Q: A leucine on one of the target's helices lies where two binder helices meet it, with a tyrosine next door. The target is an LpdD-like chaperone-like domain-containing protein from Candidatus Verstraetearchaeota, possibly just one domain, and the minibinder has 74 residues.

Target sequence: MANLIESGEGRHRVYLEAVSAGNDIVIYIGGGEKPHVGAISICTGRGRPFTISLPNHKDYLVSHRASQTIFNETGRSTVVIAGIHVDDASEDDIRKLLKNSEECVRSFLSSLKNPP

Starting binder: MDLSGMSVAELAQELAKAVKAGDEDEAQKIIRAIRKKQGENKMEIELEVQDVLSDNGFSVEEAYSVLYKIFNEQ

Co-folded model of the target and the binder:
Amino acid sequence: MANLIESGEGRHRVYLEAVSAGNDIVIYIGGGEKPHVGAISICTGRGRPFTISLPNHKDYLVSHRASQTIFNETGRSTVVIAGIHVDDASEDDIRKLLKNSEECVRSFLSSLKNPP
Amino acid sequence: MDLSGMSVAELAQELAKAVKAGDEDEAQKIIRAIRKKQGENKMEIELEVQDVLSDNGFSVEEAYSVLYKIFNEQ
Repeated sequence: MANLIESGEGRHRVYLEAVSAGNDIVIYIGGGEKPHVGAISICTGRGRPFTISLPNHKDYLVSHRASQTIFNETGRSTVVIAGIHVDDASEDDIRKLLKNSEECVRSFLSSLKNPP
Repeated sequence: MDLSGMSVAELAQELAKAVKAGDEDEAQKIIRAIRKKQGENKMEIELEVQDVLSDNGFSVEEAYSVLYKIFNEQ
């Protein structure tokens, strides 16, 4: 059974799904009212991740940061796909979504360090 | 001056210092200098600023508040 990792509620809910690709990590971070795919980031070293964005530029803030965090904590090459969407998002909506996405990433990392 | 000759990364380092010091006037000067990096990709500027602020201990919420000022305020 896959463990569902999530943070926040309602329109601010964010969730994280992970797949192992051999020794590499593949992550999808979705949420808000209309989850989608808005950005992809790839981190394979300590340098800056390679990030591609579709028109919704907020998703790249999530994918870029998450790929760095996971790589820095695990040493494993990481791909993060992000797709969080809230219609007419305010500054506060986006801050909550970013906080909730980081909480999901931290929960994922905790699950790796403390497997059941 | 001579903020116009600084890279986005250098400007973000100075911005982190100004925000921590509570120096609103200096922070605003630096924000305006970042805005003047026209011709550079907005995503790349945002990511560079986010990376530097994170390295300087800013939470994701604090960093986004700074990004918001750069790109959503006149």

What kind of evidence is there?

A: All structures and outcomes here are computed, and none is measured. Each mutant is built on the best design so far, the incumbent, and compared with it. Changes are always in the binder.

Q: What do Y64F and L67Q do? Both helix 4 residues touch that leucine, target L61, and Y64 also lies against target E91, I94, R95 and L98.

A: The calculation strongly disfavors the pair and finds no reliable pose. A polar glutamine may suit the leucine poorly, though the missing hydroxyl could also matter.

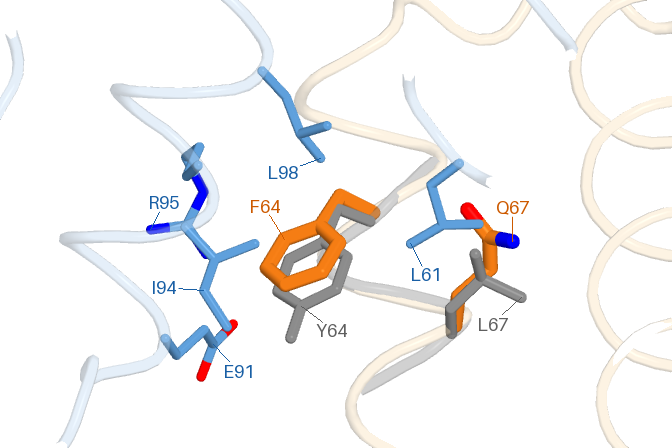
Y64F and L67Q near target L61, I94 and L98, with old side chains gray, new ones orange and target residues blue. Only one of the repeated predictions is pictured each time, with dashes for its possible hydrogen bonds; the text follows the consensus of the predictions, so the two can differ.

Q: What about I31M, Q38R and M43Q? Only M43, in helix 3, has steady contacts, resting on target T51 and Y60.

A: The calculation is indifferent. Q43 stays on target Y60 and trades T51 for a hydrogen bond to S53, while contacts with target L61 and E91 thin out. Gains and losses may cancel.

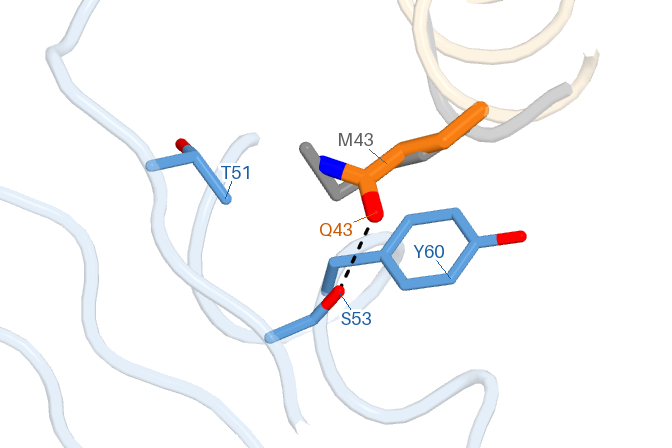
M43Q beside target T51, S53 and Y60.

Q: And E46R with Y68F? E46, in helix 3, packs against and hydrogen-bonds to target Y60; Y68, in helix 4, touches target E91.

A: This mutant is neither favored nor disfavored. R46 keeps both interactions and reaches target K58, which also pairs with binder E73. F68 still touches E91, so its hydroxyl seems dispensable here.

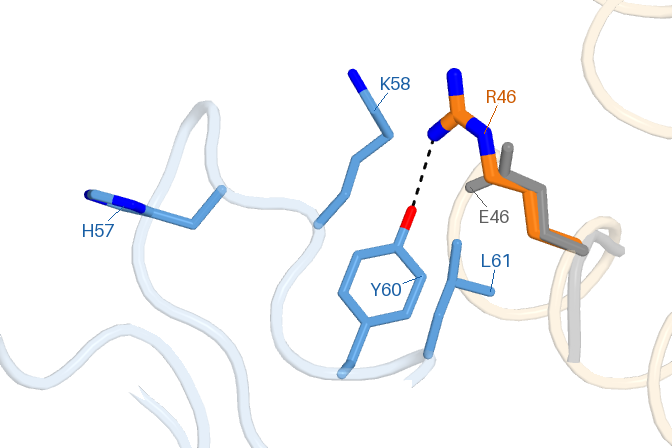
E46R beside target K58 and Y60.

Q: Suppose E46D comes with D51I, replacing a helix 3 aspartate that hydrogen-bonds to target H64 and Q68?

A: That is heavily disfavored, with no dependable pose. Isoleucine cannot make those bonds, a plausible cause, but position 46 is shortened too.

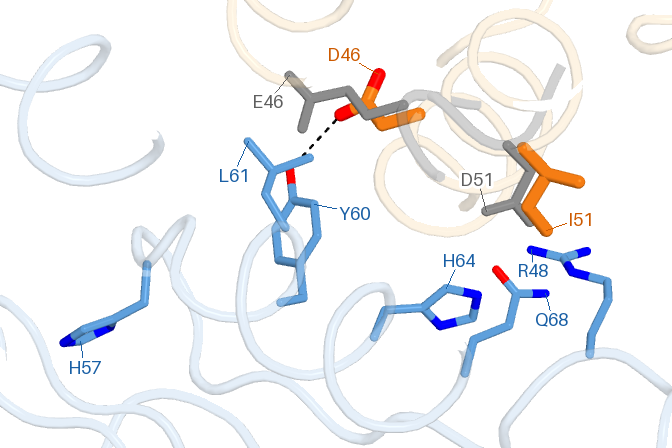
D51I and E46D near target Y60, H64 and Q68.

Q: How does Y64F fare with S54Q, where the helix 3 serine hydrogen-bonds to target R65?

A: It comes out level with the incumbent. F64 keeps the tyrosine's neighbors, Q54 leans on target R65, and binder D51 and D55 form salt bridges to that arginine. The ring apparently suffices here, casting suspicion on L67Q in the earlier pair.

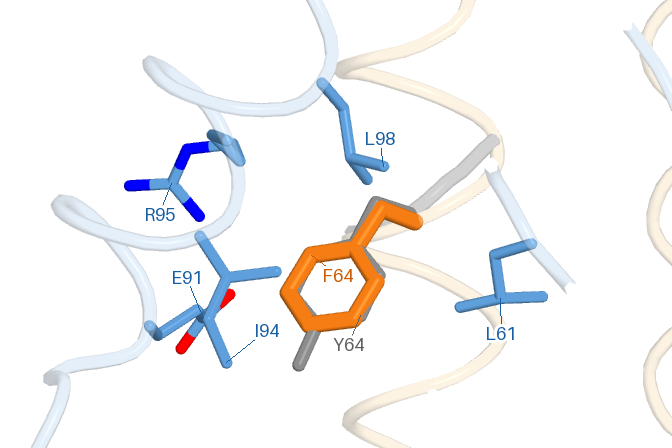
Y64F among target L61, E91, I94, R95 and L98.

Q: What of E61D and L67I, in helix 4? E61 lies against target R95 and K99, and L67 against target L61.

A: The calculation favors them, and this mutant becomes the incumbent. D61 keeps both basic neighbors but sits near the like charge of target E102, while I67 only grazes L61. These contacts do not explain the gain.

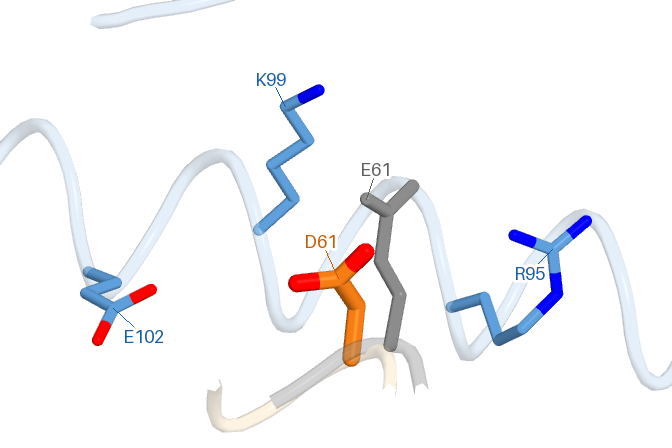
E61D beside target R95, K99 and E102.

Q: Now take E46Q, D51T and Y64L. E46 currently bonds to target K58 and Y60, D51 to target H64 and Q68, and Y64 covers the patch around target I94.

A: They are strongly disfavored, and no convincing pose emerges. Two charges and an aromatic ring vanish together, so the blame cannot be divided.

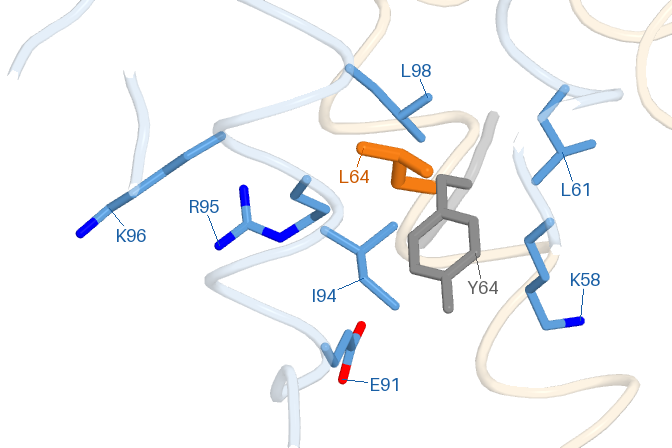
Y64L, laid onto the incumbent's pose, near target L61, I94 and L98.

Q: What if D51Y and S54W replace the small residues bonding to target H64, Q68 and R65?

A: The calculation disfavors this by a wide margin and settles on no trustworthy pose. Two bulky rings probably crowd a polar stretch.

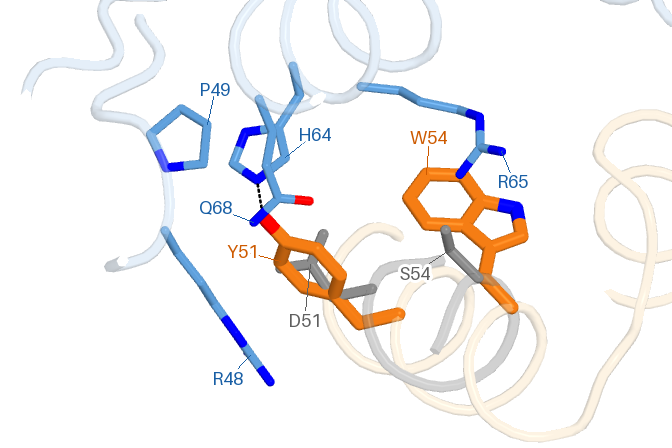
D51Y and S54W near target H64, R65 and Q68.

Q: And K42G, L47W and D61N? In helix 3, K42 is near target K58, and L47 nestles among target T51, Y60, L61 and H64. D61 adjoins target R95 and K99.

A: This mutant is sharply disfavored, its placement uncertain. Tryptophan may overfill the leucine's space, though glycine could also loosen the helix and D61N removes a charge.

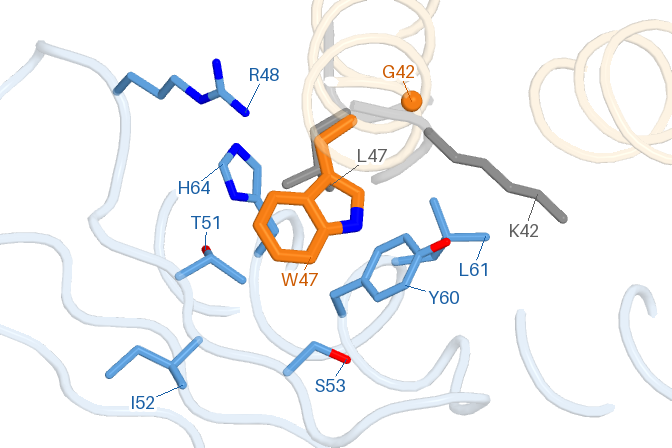
L47W and K42G, laid onto the incumbent's pose, near target T51, Y60, L61 and H64.

Q: How about L47N in that same hollow, with E44N, which replaces a helix 3 salt bridge partner of target R48?

A: The calculation weighs heavily against it and offers no firm pose. Losing both hydrophobic packing and a charge pair is the likely cost.

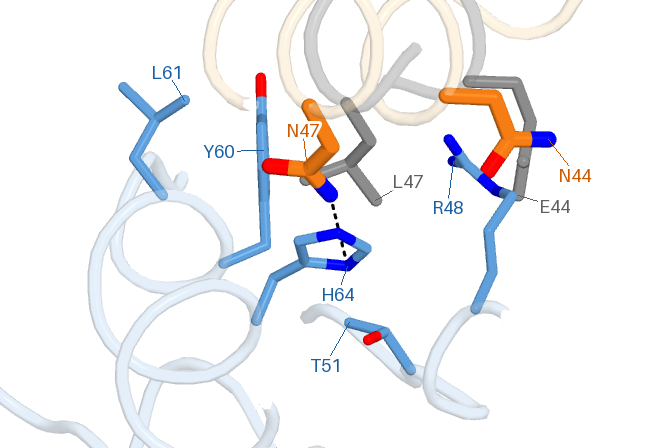
L47N and E44N near target R48, T51, Y60 and L61.

Q: M43 and E46 both meet target Y60, and E46 pairs with target K58. What do M43H and E46W do?

A: They are greatly disfavored, leaving the complex poorly defined. Rigid rings may fit around that tyrosine less easily than flexible chains.

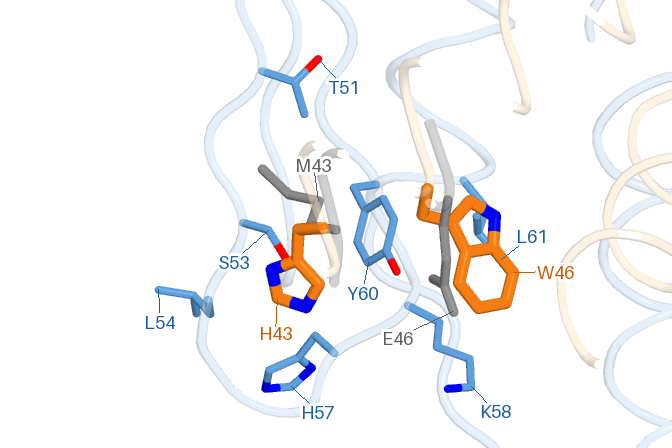
M43H and E46W near target S53, K58 and Y60.

Q: What happens with Q50V and D61N? Q50, in helix 3, packs on target L61 and hydrogen-bonds to its backbone; D61 touches target R95 and K99.

A: The pair is strongly disfavored. V50 lacks the bond and scarcely reaches L61, and N61 retains only R95. Binder S65 gains a bond to R95, but S54 lets go of target R65, and Y64 of L61 and E91. Either change could start this loosening.

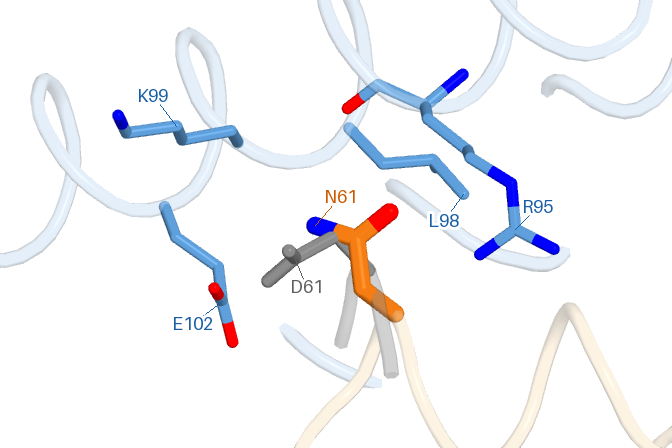
D61N near target R95, K99 and E102.

Q: And M43E with V60M? M43 rests on target Y60, and V60, in helix 4, on target L98 and E102.

A: This one is favored by the calculation and takes over as incumbent. E43 adds a hydrogen bond to target S53. M60 extends to target R65 and makes a backbone hydrogen bond to E102, although binder S54 loses its bond to R65. Longer reach and new bonds may both help; neither change is tested alone.

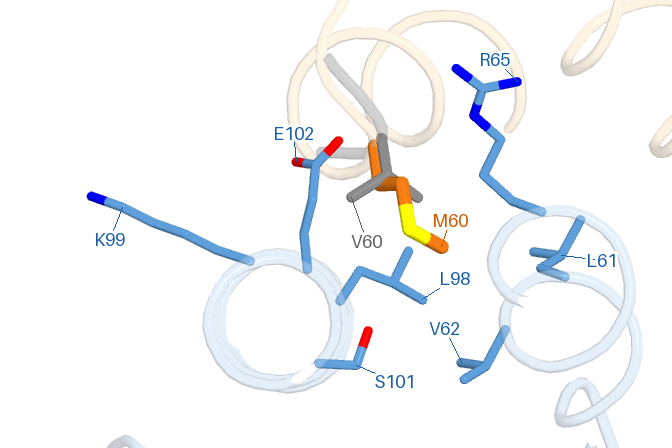
V60M among target R65, L98 and E102.

Q: What about E43P, D61P and Y64R, at the contacts with target S53 and Y60, with R95 and K99, and with the I94 patch, respectively?

A: The calculation disfavors them severely. P43 loses the S53 bond, and P61 shifts from R95 to L98. R64 forms a salt bridge to target E91 but leaves L61 and R95. Prolines may also strain both helices.

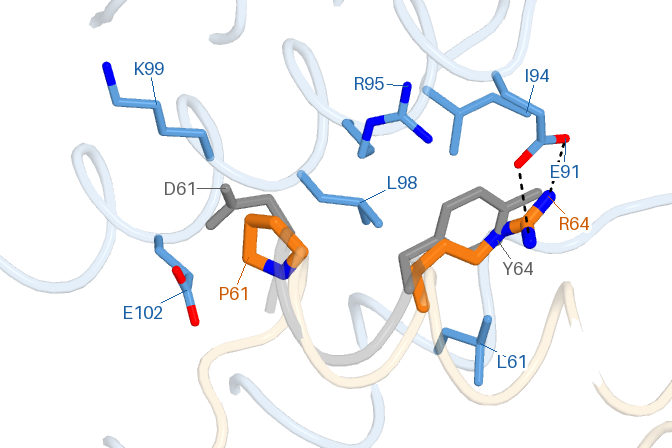
Y64R and D61P near target E91, I94, L98 and K99.

Q: Consider E46D and Y68D. E46 bonds to target K58 and Y60, and Y68 lies on target E91.

A: They are strongly disfavored. D46 keeps Y60 but loses the salt bridge, and D68 puts acid beside acid. Binder S54 regains target R65, yet L47 and Y64 both slip off target L61. Shorter reach and repulsion are plausible causes.

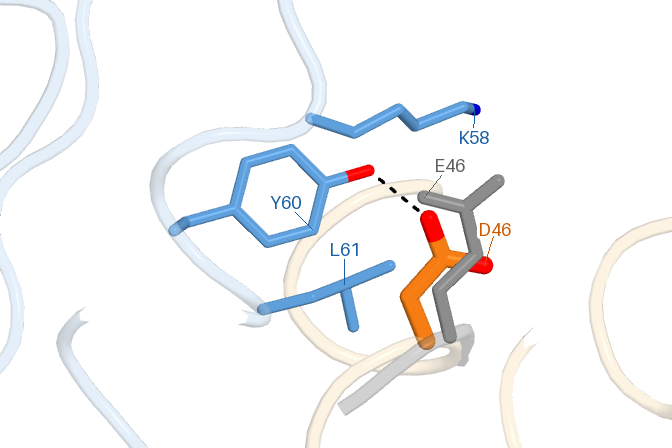
E46D beside target K58, Y60 and L61.

Q: What if Y68S replaces that ring on target E91, while S59G alters a loop residue brushing target E102?

A: The calculation disfavors this, though more moderately. Binder S68 and Y64 both hydrogen-bond to E91, and G59 remains marginal. The new bonds may not repay the lost ring or a floppier loop.

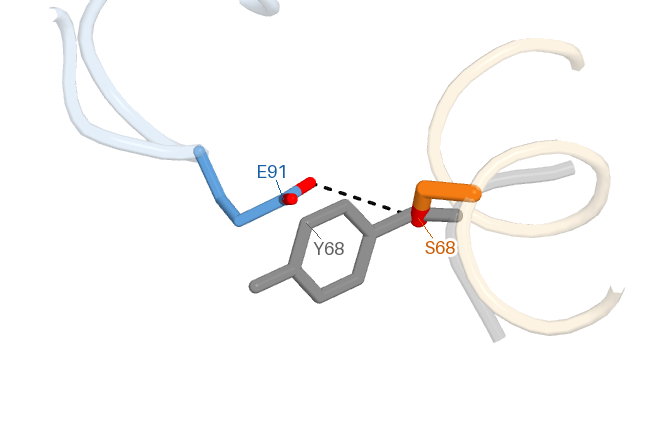
Y68S beside target E91.

Q: And D25A, S59A and N72D? D25, in helix 2, and N72, in helix 4, have no steady partner, and S59 skims target E102.

A: The trio is favored and becomes the incumbent. D72 forms a salt bridge with target K58, while the alanines add no contacts. Binder E44 gains a backbone hydrogen bond to target R48, and S54 bonds to target R65 again. The new charge pair is a plausible contributor, but is not isolated.

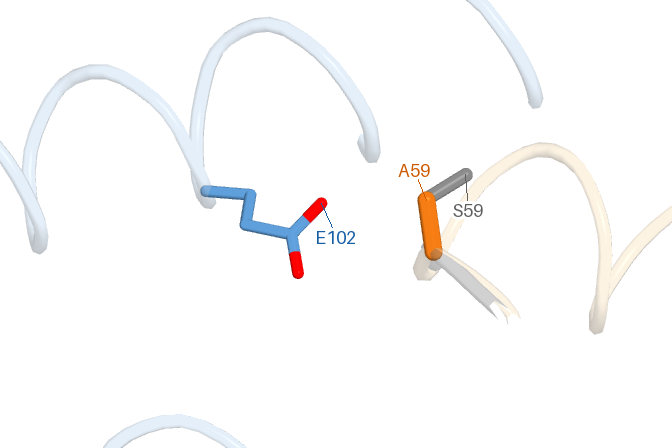
S59A beside target E102.

Q: What do N41R and E43Q do? N41 is a loop residue without steady contacts, and E43 meets target S53 and Y60.

A: The calculation strongly disfavors them. Q43 keeps both contacts and R41 finds none. Despite extra packing by binder E46 and M60, the E44 salt bridge to target R48 and the S54 bond to target R65 disappear. A more positive binder may suit this basic surface less well.

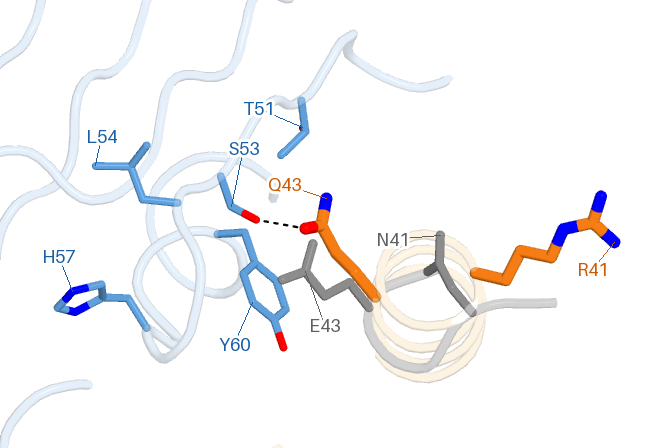
E43Q and N41R near target S53 and Y60.

Q: How about S54L, A59S and Y64F? S54 bonds to target R65, A59 skims target E102, and Y64 now touches target K58 as well as its usual patch.

A: This mutant is heavily disfavored. L54 touches R65 without a hydrogen bond, while S59 and F64 keep the same neighbors. Since Y64F was tolerated earlier, leucine beside the arginine is a suspect, though the causes remain entangled.

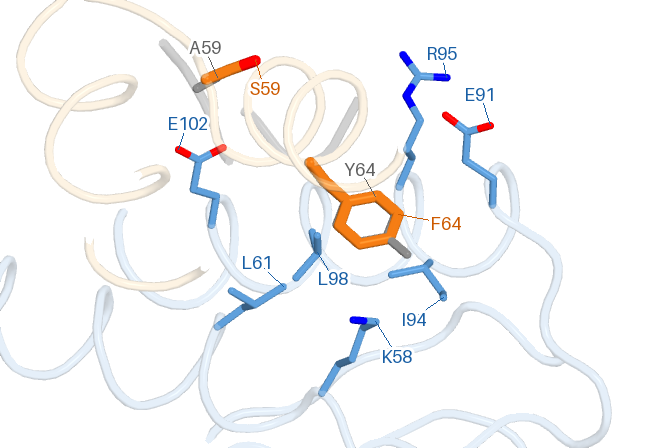
Y64F and A59S near target L61, I94, L98 and E102.

Q: Which design comes out best overall?

A: The one carrying D25A, M43E, S59A, V60M, E61D, L67I and N72D. The calculation favors it greatly over the start and predicts its interface with confidence.

Final binder: MDLSGMSVAELAQELAKAVKAGDEAEAQKIIRAIRKKQGENKEEIELEVQDVLSDNGFAMDEAYSVIYKIFDEQ

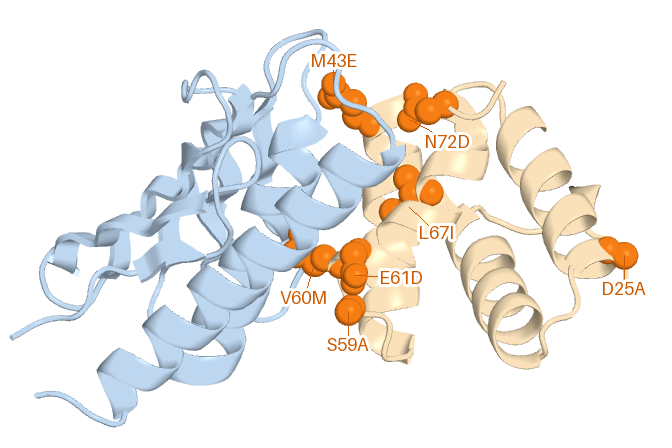
The final complex, with the target pale blue, the binder pale orange and side chains that differ from the start as orange spheres.

Q: What does this target want from a binder?

A: The predictions favor a hydrophobic center on binder helices 3 and 4: leucine at 47 against target Y60 and L61, an aromatic ring at 64 over target L61, I94 and L98, and methionine at 60 reaching from target L98 to R65. A ring at 68 suits target E91.

Around that center they favor polar partners. Binder E43 bonds to target S53, Q50 to the backbone of target L61, D51 to target H64 and Q68, and a polar residue at 54 meets target R65. Acids face the target's bases: E44 and E48 at R48, E46 and D72 at K58, and D61 near R95 and K99, although arginine at 46 is tolerated in one mutant.

Mutants with bulky or hydrophobic replacements at 50, 51 or 54, tryptophan or asparagine at 47, prolines in the helices, or an acid facing target E91 are all disfavored. Because every mutant combines changes, these preferences remain inferences about the individual positions.